The target was a DUF4911 domain-containing protein from Halanaerobiaceae, possibly a single domain of it: MPDTREVMIKVPRKEIVFIDMLFKAYEGLAMVTVDKKEEGLIILDVTEGTKDDVLGILKNLQEKIPLQIIK

The starting binder was an antibody Fv: VH: EVQLVESGGGVVQPGGSLRLSCAVSGFTISSYAMHWVRQAPGKGLDWVSLIRGKSGNTYYADSVKGRFTISRDSSKNSLYLQMNSLRTEDTALYYCAKASMYYGGGKLKIKAIWGQGTMVTVSS VL: DIQMTQSPSSLSASVGDRVTITCRASQSIYYALNWYQQKPGKAPKLLIYVADNLQSGVPSRFSGSGSGTDFTLTISSLQPEDFATYYCQQFLSNVFTFGPGTKVDIK

In silico complex, binder last:
């Protein structure tokens, strides 16, 4: 089973700043880290209590943004 | 129930100082970004400052940078704005505000909460 | 820093009119835009978030559109309770700039 403390996504380069700032502007769900080595990789550190909400938000965002949920 | 109650406003001369407080109930202040926003009488909304929840990093509008300091005290669940070297253009109603994101009804949602504001008047 | 402008600065309209307010950012902010409504003596109220999402409890006559630099708030059929000042606000930067506001008055 994957680690339930991380949700990993991949986004186009142009969407990185928007995703980063969305989760920072509206704190409380995830700590966001933009991976320095893999282009477009964003790591969302979640808790047991926020994981499902974050996944739901990411699915909702996929309607506008070519966002890939990796794990 | 979430509430934000600002206090500490008053009348002060140019060059003076004031400390504003925002008493928070219904959530843990260190978990969320908190903002100060002001509005001069008859004027528009003017964002002043924010403090990030987890990191505690602070950010300021250019017009107040170096003069104002945002801070918080987690034990009192309170947000503060220390205002020094006050100028007449700082006269405004000062709001504290919090916005959070959640998932509900199959959709990304925002909850935005503002206090009632505390009035700061800088005049000779 | 990201500069925000709004047009018009004010307008007069009748109940039932279609009202359109525009907001422009000095650089792309993608979808990172909110719209607020404010009535005199009251705190601002979030109306539209992330460009085009209607806040809970806000009537469906309000809608938002746009991305990048150009955004629009539309009121399809103006009602008496809609006379207020409307502000856009960007949240893409660590400096959360408001637009200068658009005042909607009764004609």
């Amino acid at each position: 089973m994957p680690d339930t403390r991380e949700v990993m996504i991949k986004v186009p380069r142009k969407e990185i700043v928007f995703i980063d700032m969305l989760f920072k502007a509206y704190e409380g769900l995830a700590m966001v880290t933009v991976d320095k080595k893999e282009e477009g990789l964003i790591i969302l550190d979640v808790t047991e209590g926020t994981k499902d909400d974050v996944l739901g938000i990411l699915k909702n965002l996929q309607e506008k943004i070519p966002l890939q949920i990796i794990k | 129930e979430v509430q934000l109650v600002e206090s500490g406003g008053g009348v002060v001369q140019p060059g003076g100082s004031l400390r504003l407080s925002c008493a928070v109930s219904g959530f843990t202040i260190s978990s969320y970004a908190m903002h100060w926003v002001r509005q001069a009488p008859g004027k528009g909304l003017d964002w002043v400052s924010l403090i990030r929840g987890k990191s505690g990093n602070t950010y300021y509008a250019d017009s107040v940078k170096g003069r104002f300091t945002i801070s918080r005290d987690s034990s009192k669940n309170s947000l503060y704005l220390q205002m020094n070297s006050l100028r007449t253009e700082d006269t405004a109603l000062y709001y504290c505000a919090k916005a959070s994101m959640y998932y509900g009804g199959g959709k990304l949602k925002i909850k935005a909460i503002w206090g009632q504001g505390t009035m700061v008047t800088v005049s000779s | 820093d990201i500069q925000m402008t709004q047009s018009p600065s004010s307008l007069s309209a009748s109940v039932g009119d279609r009202v359109t307010i525009t907001c422009r950012a000095s650089q792309s902010i993608y979808y990172a835009l909110n719209w607020y409504q404010q009535k005199p003596g009251k705190a601002p109220k979030l109306l539209i978030y992330v460009a085009d999402n209607l806040q809970s409890g806000v009537p469906s006559r309000f809608s938002g559109s746009g991305s990048g630099t150009d955004f629009t708030l539309t009121i399809s059929s103006l009602q008496p309770e809609d006379f207020a000042t409307y502000y856009c606000q960007q949240f893409l930067s660590n400096v959360f700039t408001f637009g200068p506001g658009t005042k909607v008055d009764i004609k």

The prefixes H: and L: mark the binder's heavy and light chains, each numbered sequentially. Unprefixed residues belong to the target.

The site was mostly helical, with a hydrophobic patch of Phe18, Met21, Leu22, Tyr26 and Ile57 alongside the polar residues Lys24, Glu27, Asp53, Asn60 and Lys64. At the start, the light chain covered Phe18 and Met21, CDR-H3 lay against Tyr26 and Ile57, and the CDR-H2 backbone hydrogen-bonded to Glu27. All structures and binding effects here were computed rather than measured.

## Mutant 1

The edits were L:alanine 32 to leucine and L:asparagine 34 to methionine, and predicted affinity worsened. L:Leu32 reached beyond Phe18 to Met21 and Leu22, but L:Met34 only rested against Tyr26, where L:Asn34 had made a hydrogen bond. Losing that polar partner may have outweighed the added packing.

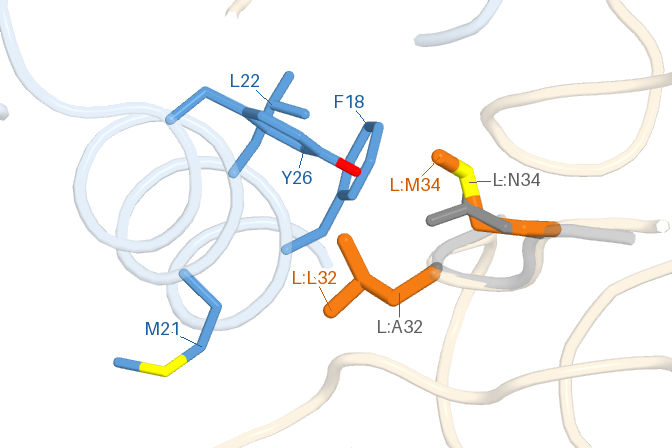
L:Leu32 and L:Met34 are shown with Phe18, Met21, Leu22 and Tyr26, with old side chains gray, new ones orange and target residues blue. Here and below, any dashes link polar atoms that lie close in one sampled model; the text goes by what most predictions agree on, which may be fewer bonds.

## Mutant 2

When H:alanine 99 to valine, H:methionine 101 to isoleucine and H:tyrosine 102 to phenylalanine were applied, modelled binding fell sharply. H:Ile101 lost methionine's contacts with Phe23 and Leu29, and H:Leu108 lost its backbone hydrogen bond to Asn60. Branched side chains may have seated the loop less well.

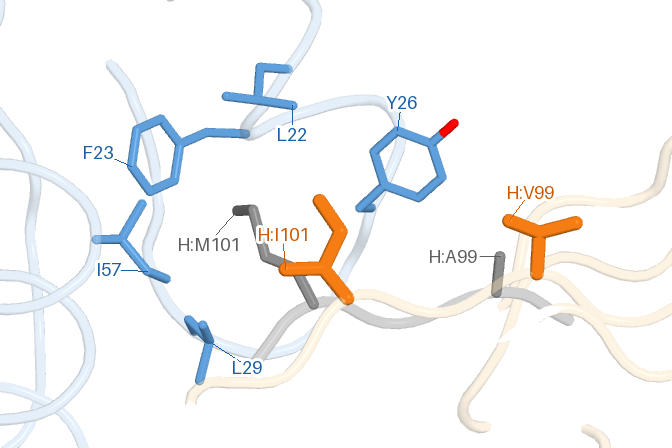
H:Ile101 and H:Val99 are shown with Leu22, Phe23, Tyr26, Leu29 and Ile57.

## Mutant 3

Changing L:tyrosine 30 to glycine and L:aspartate 52 to asparagine was expected to leave affinity about intact. Glycine gave up contact with Phe18, and the salt bridge to Lys64 became a hydrogen bond. A new contact between L:Tyr31 and Ile65 perhaps compensated. The starting design remained the running best.

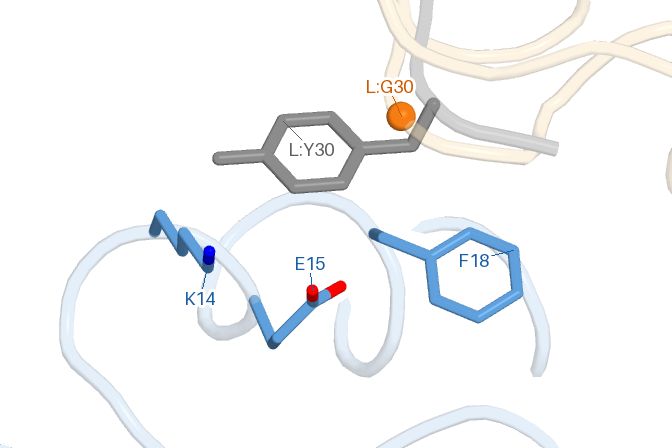
The edit to L:Gly30 is shown with Lys14, Glu15 and Phe18.

## Mutant 4

With H:glycine 53 to glutamate, H:tyrosine 103 to leucine and L:tyrosine 31 to phenylalanine, predicted association was strongly disfavored relative to the running best. Previously, the H:Gly53 backbone had bonded to Glu27, H:Tyr103 had covered Asp53, Gly56 and Ile57, and L:Tyr31 had touched Phe18. The mutant could not be placed reliably on the target, so the cause stayed unknown.

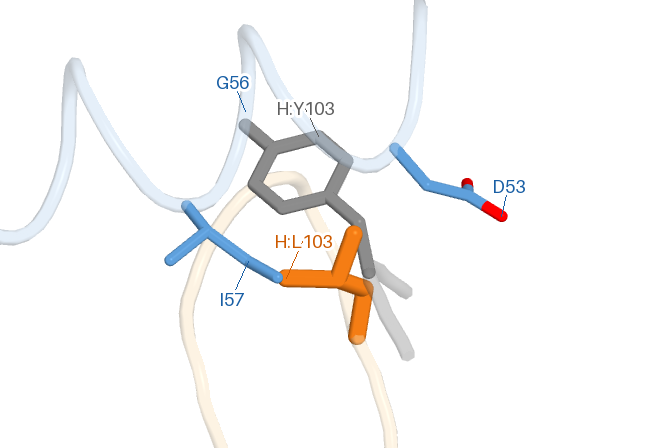
H:Leu103 is shown with Asp53, Gly56 and Ile57.

## Mutant 5

The edits were H:glycine 106 to leucine and H:lysine 107 to tyrosine, and computed affinity worsened. Both positions only grazed Asn60 before and after, but neighboring H:Leu108 lost its backbone bond to Asn60 and its contact with Leu61. Replacing a flexible glycine may have reshaped the loop.

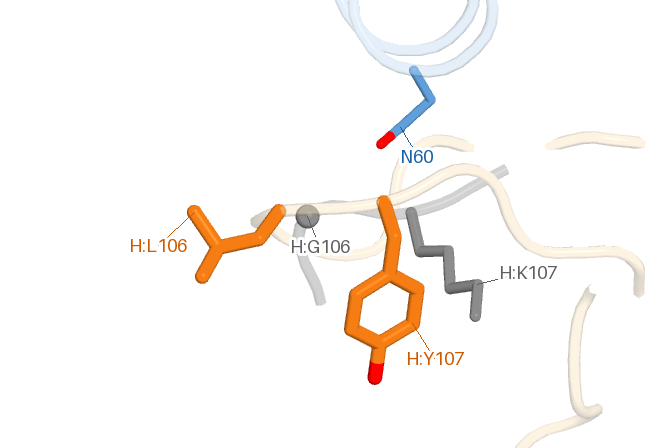
H:Leu106 and H:Tyr107 are shown with Asn60.

## Mutant 6

When H:serine 100 to glutamine and H:methionine 101 to isoleucine were applied, predicted binding dropped steeply. Isoleucine kept methionine's partners this time, and H:Gln100 stayed peripheral. H:Arg52 stopped leaning on Glu27, which hardly explained so large a drop.

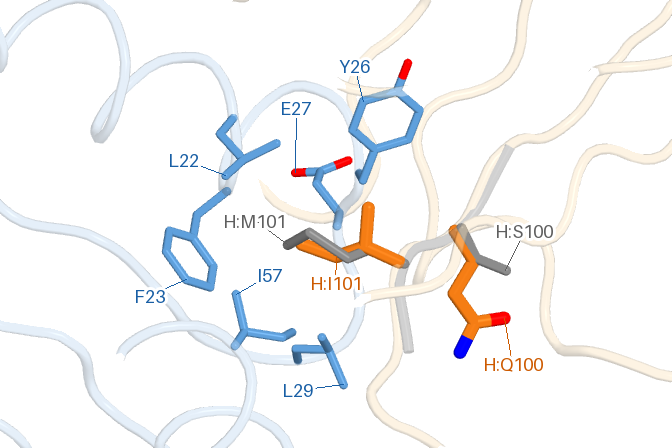
H:Gln100 and H:Ile101 are shown with Leu22, Phe23, Tyr26, Glu27, Leu29 and Ile57.

## Mutant 7

Changing H:tyrosine 103 to histidine, L:tyrosine 30 to tryptophan and L:asparagine 94 to aspartate was expected to lower affinity greatly. L:Trp30 kept Phe18, spread over Lys14, Glu15 and Val17, and bonded to the Lys14 backbone. H:His103 retained tyrosine's partners, L:Asp94 only brushed Met21, and H:Leu108 lost Leu61. These contacts left the size of the penalty unexplained.

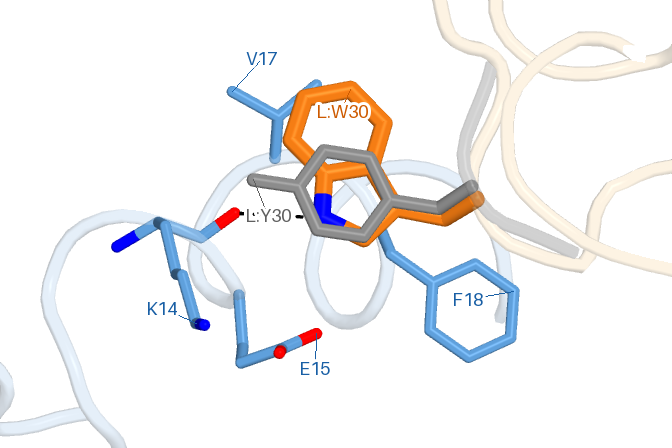
L:Trp30 is shown with Lys14, Glu15, Val17 and Phe18.

## Mutant 8

With L:tyrosine 30 to tryptophan, L:alanine 32 to leucine and L:asparagine 53 to aspartate, predicted association was favored over the running best. Tryptophan, a broad ring with a hydrogen-bond donor, extended from Phe18 to Glu15 and Val17 and bonded to the Lys14 backbone. L:Leu32 reached the hydrophobic Met21 and Leu22, while L:Asp53 turned a glancing contact with Lys64 into a salt bridge.

All three edits were carried forward, though none could be credited alone. Two had appeared in mutants 1 and 7, a reminder that a poor combination need not condemn each of its edits.

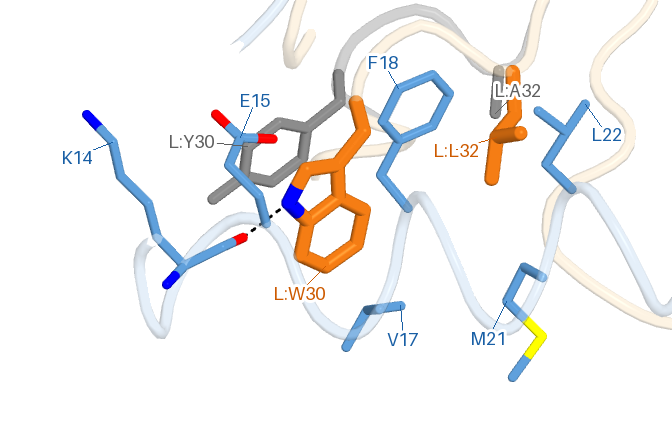
L:Trp30 and L:Leu32 are shown with Lys14, Glu15, Val17, Phe18, Met21 and Leu22.

## Mutant 9

The edits were L:tyrosine 49 to phenylalanine and L:asparagine 94 to aspartate, and predicted affinity improved. Framework residue L:Phe49, like the tyrosine, made no lasting target contact. In CDR-L3, L:Asp94 gained a salt bridge to Lys24 that it had not formed in mutant 7, a plausible source of the gain. Elsewhere, L:Asp53 bonded to Asn60 and the H:Tyr103 backbone to the target's Asp53, while H:Met101 left Leu22 and Phe23. Both edits were kept.

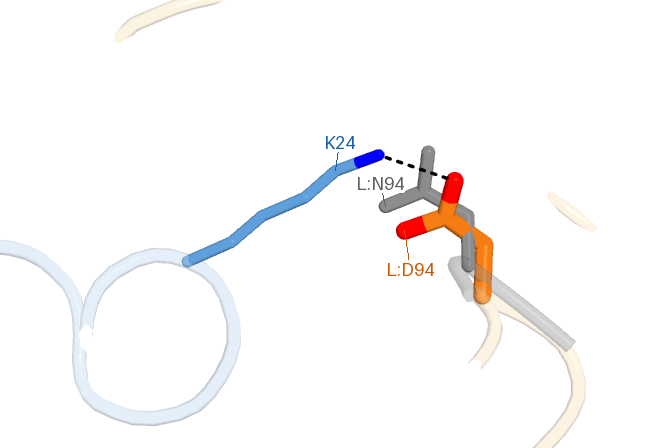
L:Asp94 is shown with Lys24.

## Mutant 10

When L:aspartate 53 to serine and L:aspartate 94 to asparagine were applied, modelled binding went down. The neutral replacements lost the salt bridges to Lys64 and Lys24 and the hydrogen bond to Asn60. This supported the inference that those lysines favored acidic partners.

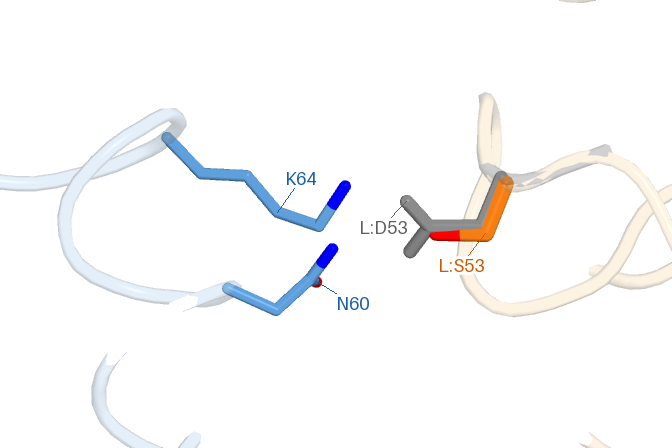
L:Ser53 is shown with Asn60 and Lys64.

## Mutant 11

Changing H:tyrosine 103 to histidine, H:leucine 108 to isoleucine and L:tyrosine 31 to leucine was expected to lower affinity. The new heavy-chain residues added packing, and H:His103 bonded to Gly56 in place of Asp53. L:Leu31, however, lost Ile65 and the bond to the Lys64 backbone, while L:Val50 also let go of Lys64. Loosening around that lysine may have outweighed the gains.

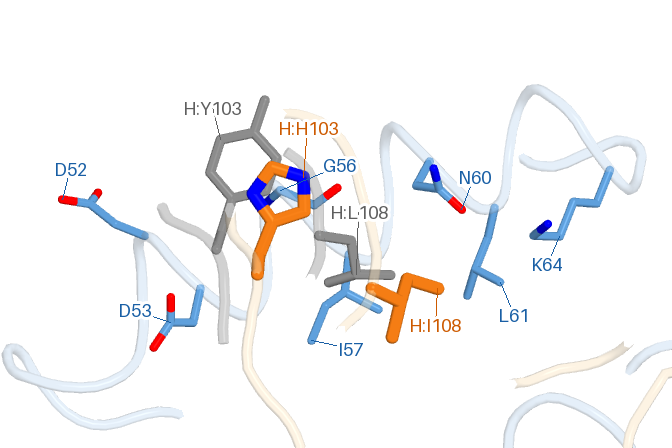
H:His103 and H:Ile108 are shown with Asp53, Gly56, Ile57, Asn60 and Leu61.

## Mutant 12

With H:tyrosine 103 to aspartate and L:aspartate 53 to glycine, computed association was heavily disfavored relative to the running best. H:Asp103 lost the backbone bond to the target's Asp53 and set a like charge beside it. L:Gly53 abandoned Asn60 and Lys64. Added repulsion and lost attraction probably both contributed.

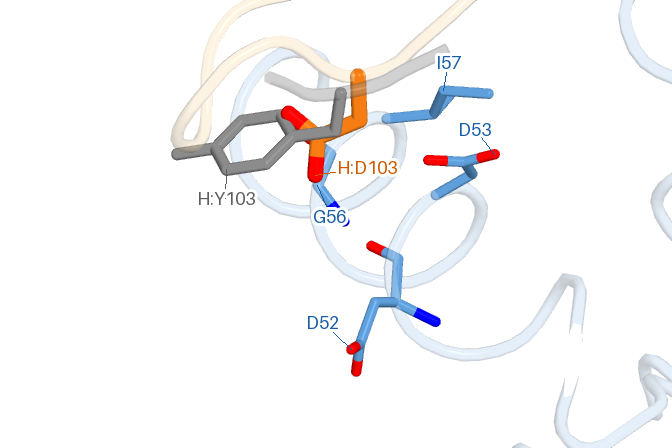
H:Asp103 is shown with the target's Asp52, Asp53, Gly56 and Ile57.

## Mutant 13

The edits were L:tryptophan 30 to phenylalanine and L:tyrosine 31 to leucine, and predicted affinity worsened. Both replacements still touched Phe18, but neither side chain could donate a hydrogen bond. The bonds to the Lys14 and Lys64 backbones vanished, as did the Ile65 contact, suggesting that the original rings offered more than hydrophobic surface.

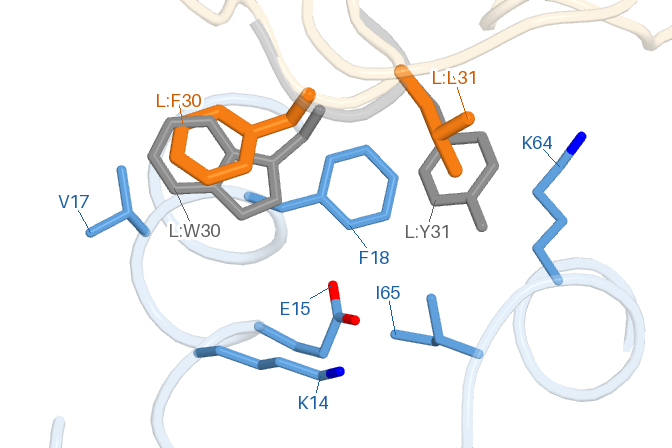
L:Phe30 and L:Leu31 are shown with Lys14, Val17, Phe18, Lys64 and Ile65.

## Mutant 14

When H:tyrosine 32 to phenylalanine, H:tyrosine 103 to phenylalanine and L:aspartate 52 to phenylalanine were applied, modelled binding fell sharply. H:Phe32 stayed marginal, and H:Phe103 packed more widely but lost the backbone bond to Asp53. L:Phe52 traded the Lys64 salt bridge for simple contact, and L:Tyr31 and L:Val50 lost their hydrogen bonds to that residue. Extra packing apparently could not replace the polar network.

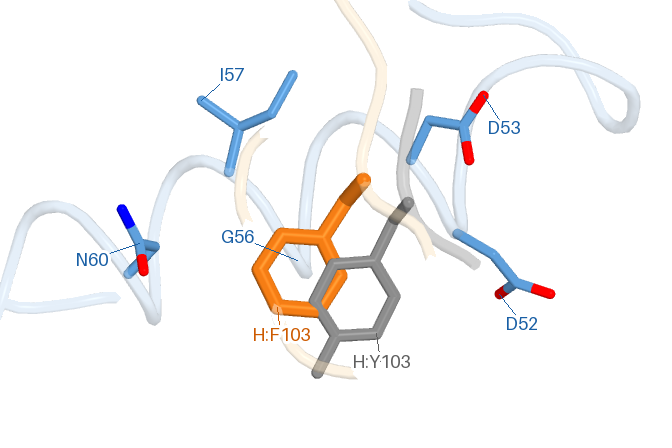
H:Phe103 is shown with the target's Asp52, Asp53, Gly56, Ile57 and Asn60.

## Mutant 15

Changing L:phenylalanine 49 to methionine, L:valine 50 to isoleucine and L:leucine 92 to alanine was expected to lower affinity greatly. L:Met49 only skimmed Tyr26, L:Ile50 shifted from Phe18 to Leu22, and the short L:Ala92 nearly lost Met21. The H:Tyr103 backbone bond to Asp53 also broke. Poorer coverage of Phe18 and Met21 was one possible cause.

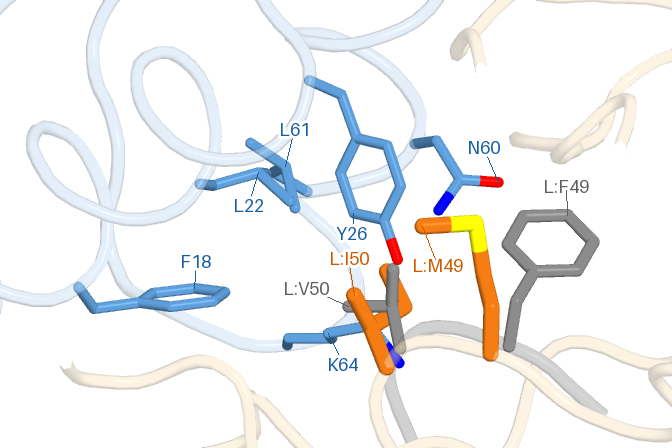
L:Ile50 and L:Met49 are shown with Phe18, Leu22, Tyr26 and Lys64.

## Mutant 16

With H:alanine 99 to serine and L:phenylalanine 96 to tyrosine, predicted association was favored over the running best. Each edit added a hydroxyl. H:Ser99 grazed Tyr26 as alanine had, and L:Tyr96 came into faint contact with Ala25. The contacts did not explain the gain, and both edits were kept.

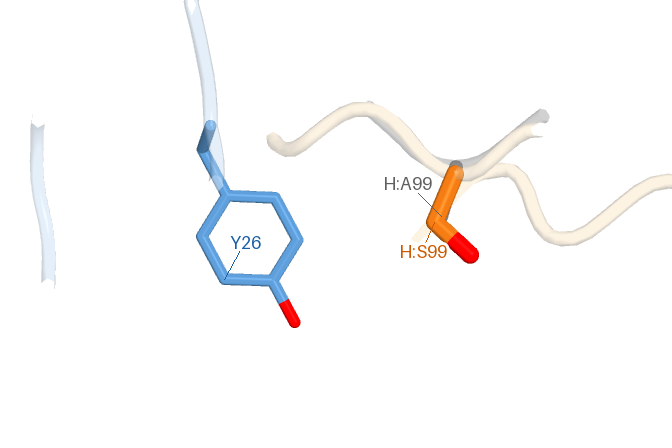
H:Ser99 is shown with Tyr26.

## The resulting design

Mutant 16 was the overall best, predicted to bind far better than the start through a confidently modelled interface. It carried H:Ser99, L:Trp30, L:Leu32, L:Phe49, L:Asp53, L:Asp94 and L:Tyr96.

Its sequence was: VH: EVQLVESGGGVVQPGGSLRLSCAVSGFTISSYAMHWVRQAPGKGLDWVSLIRGKSGNTYYADSVKGRFTISRDSSKNSLYLQMNSLRTEDTALYYCAKSSMYYGGGKLKIKAIWGQGTMVTVSS VL: DIQMTQSPSSLSASVGDRVTITCRASQSIWYLLNWYQQKPGKAPKLLIFVADDLQSGVPSRFSGSGSGTDFTLTISSLQPEDFATYYCQQFLSDVYTFGPGTKVDIK

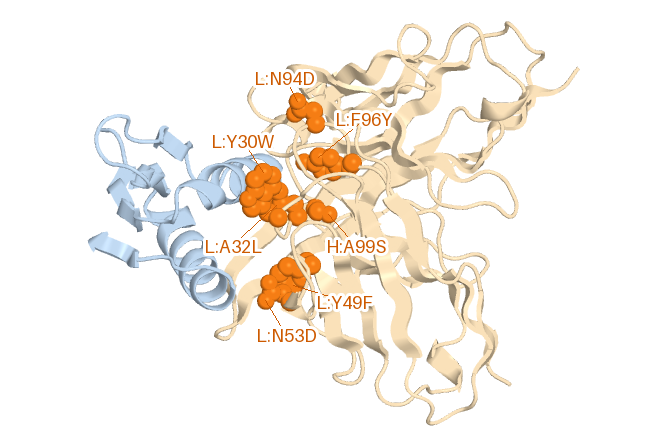
The final complex is shown with the target pale blue, the binder pale orange and the side chains that differ from the start as orange spheres.

## What the predictions favored

The predictions favored broad hydrophobic coverage of Phe18, Met21 and Leu22, supplied by L:Trp30, L:Tyr31, L:Leu32, L:Val50 and L:Leu92. The rings of L:Trp30 and L:Tyr31 also carried donors for the target's backbone. H:Met101, H:Leu108, H:Ile110 and L:Phe91 provided nonpolar partners around Tyr26 and Ile57, H:Tyr103 lay over Gly56, and the CDR-H2 backbone held Glu27. Acidic side chains were favored opposite the lysines, with L:Asp52 and L:Asp53 facing Lys64 and L:Asp94 facing Lys24.

Because edits always came in groups, the warnings remained inferences. The predictions argued against isoleucine in place of H:Met101, shrinking L:Leu92, and replacing H:Tyr103, including with an acid beside the target's Asp53. They also disfavored removing hydrogen-bond partners from Tyr26 or Lys64, even when nonpolar contact grew in return.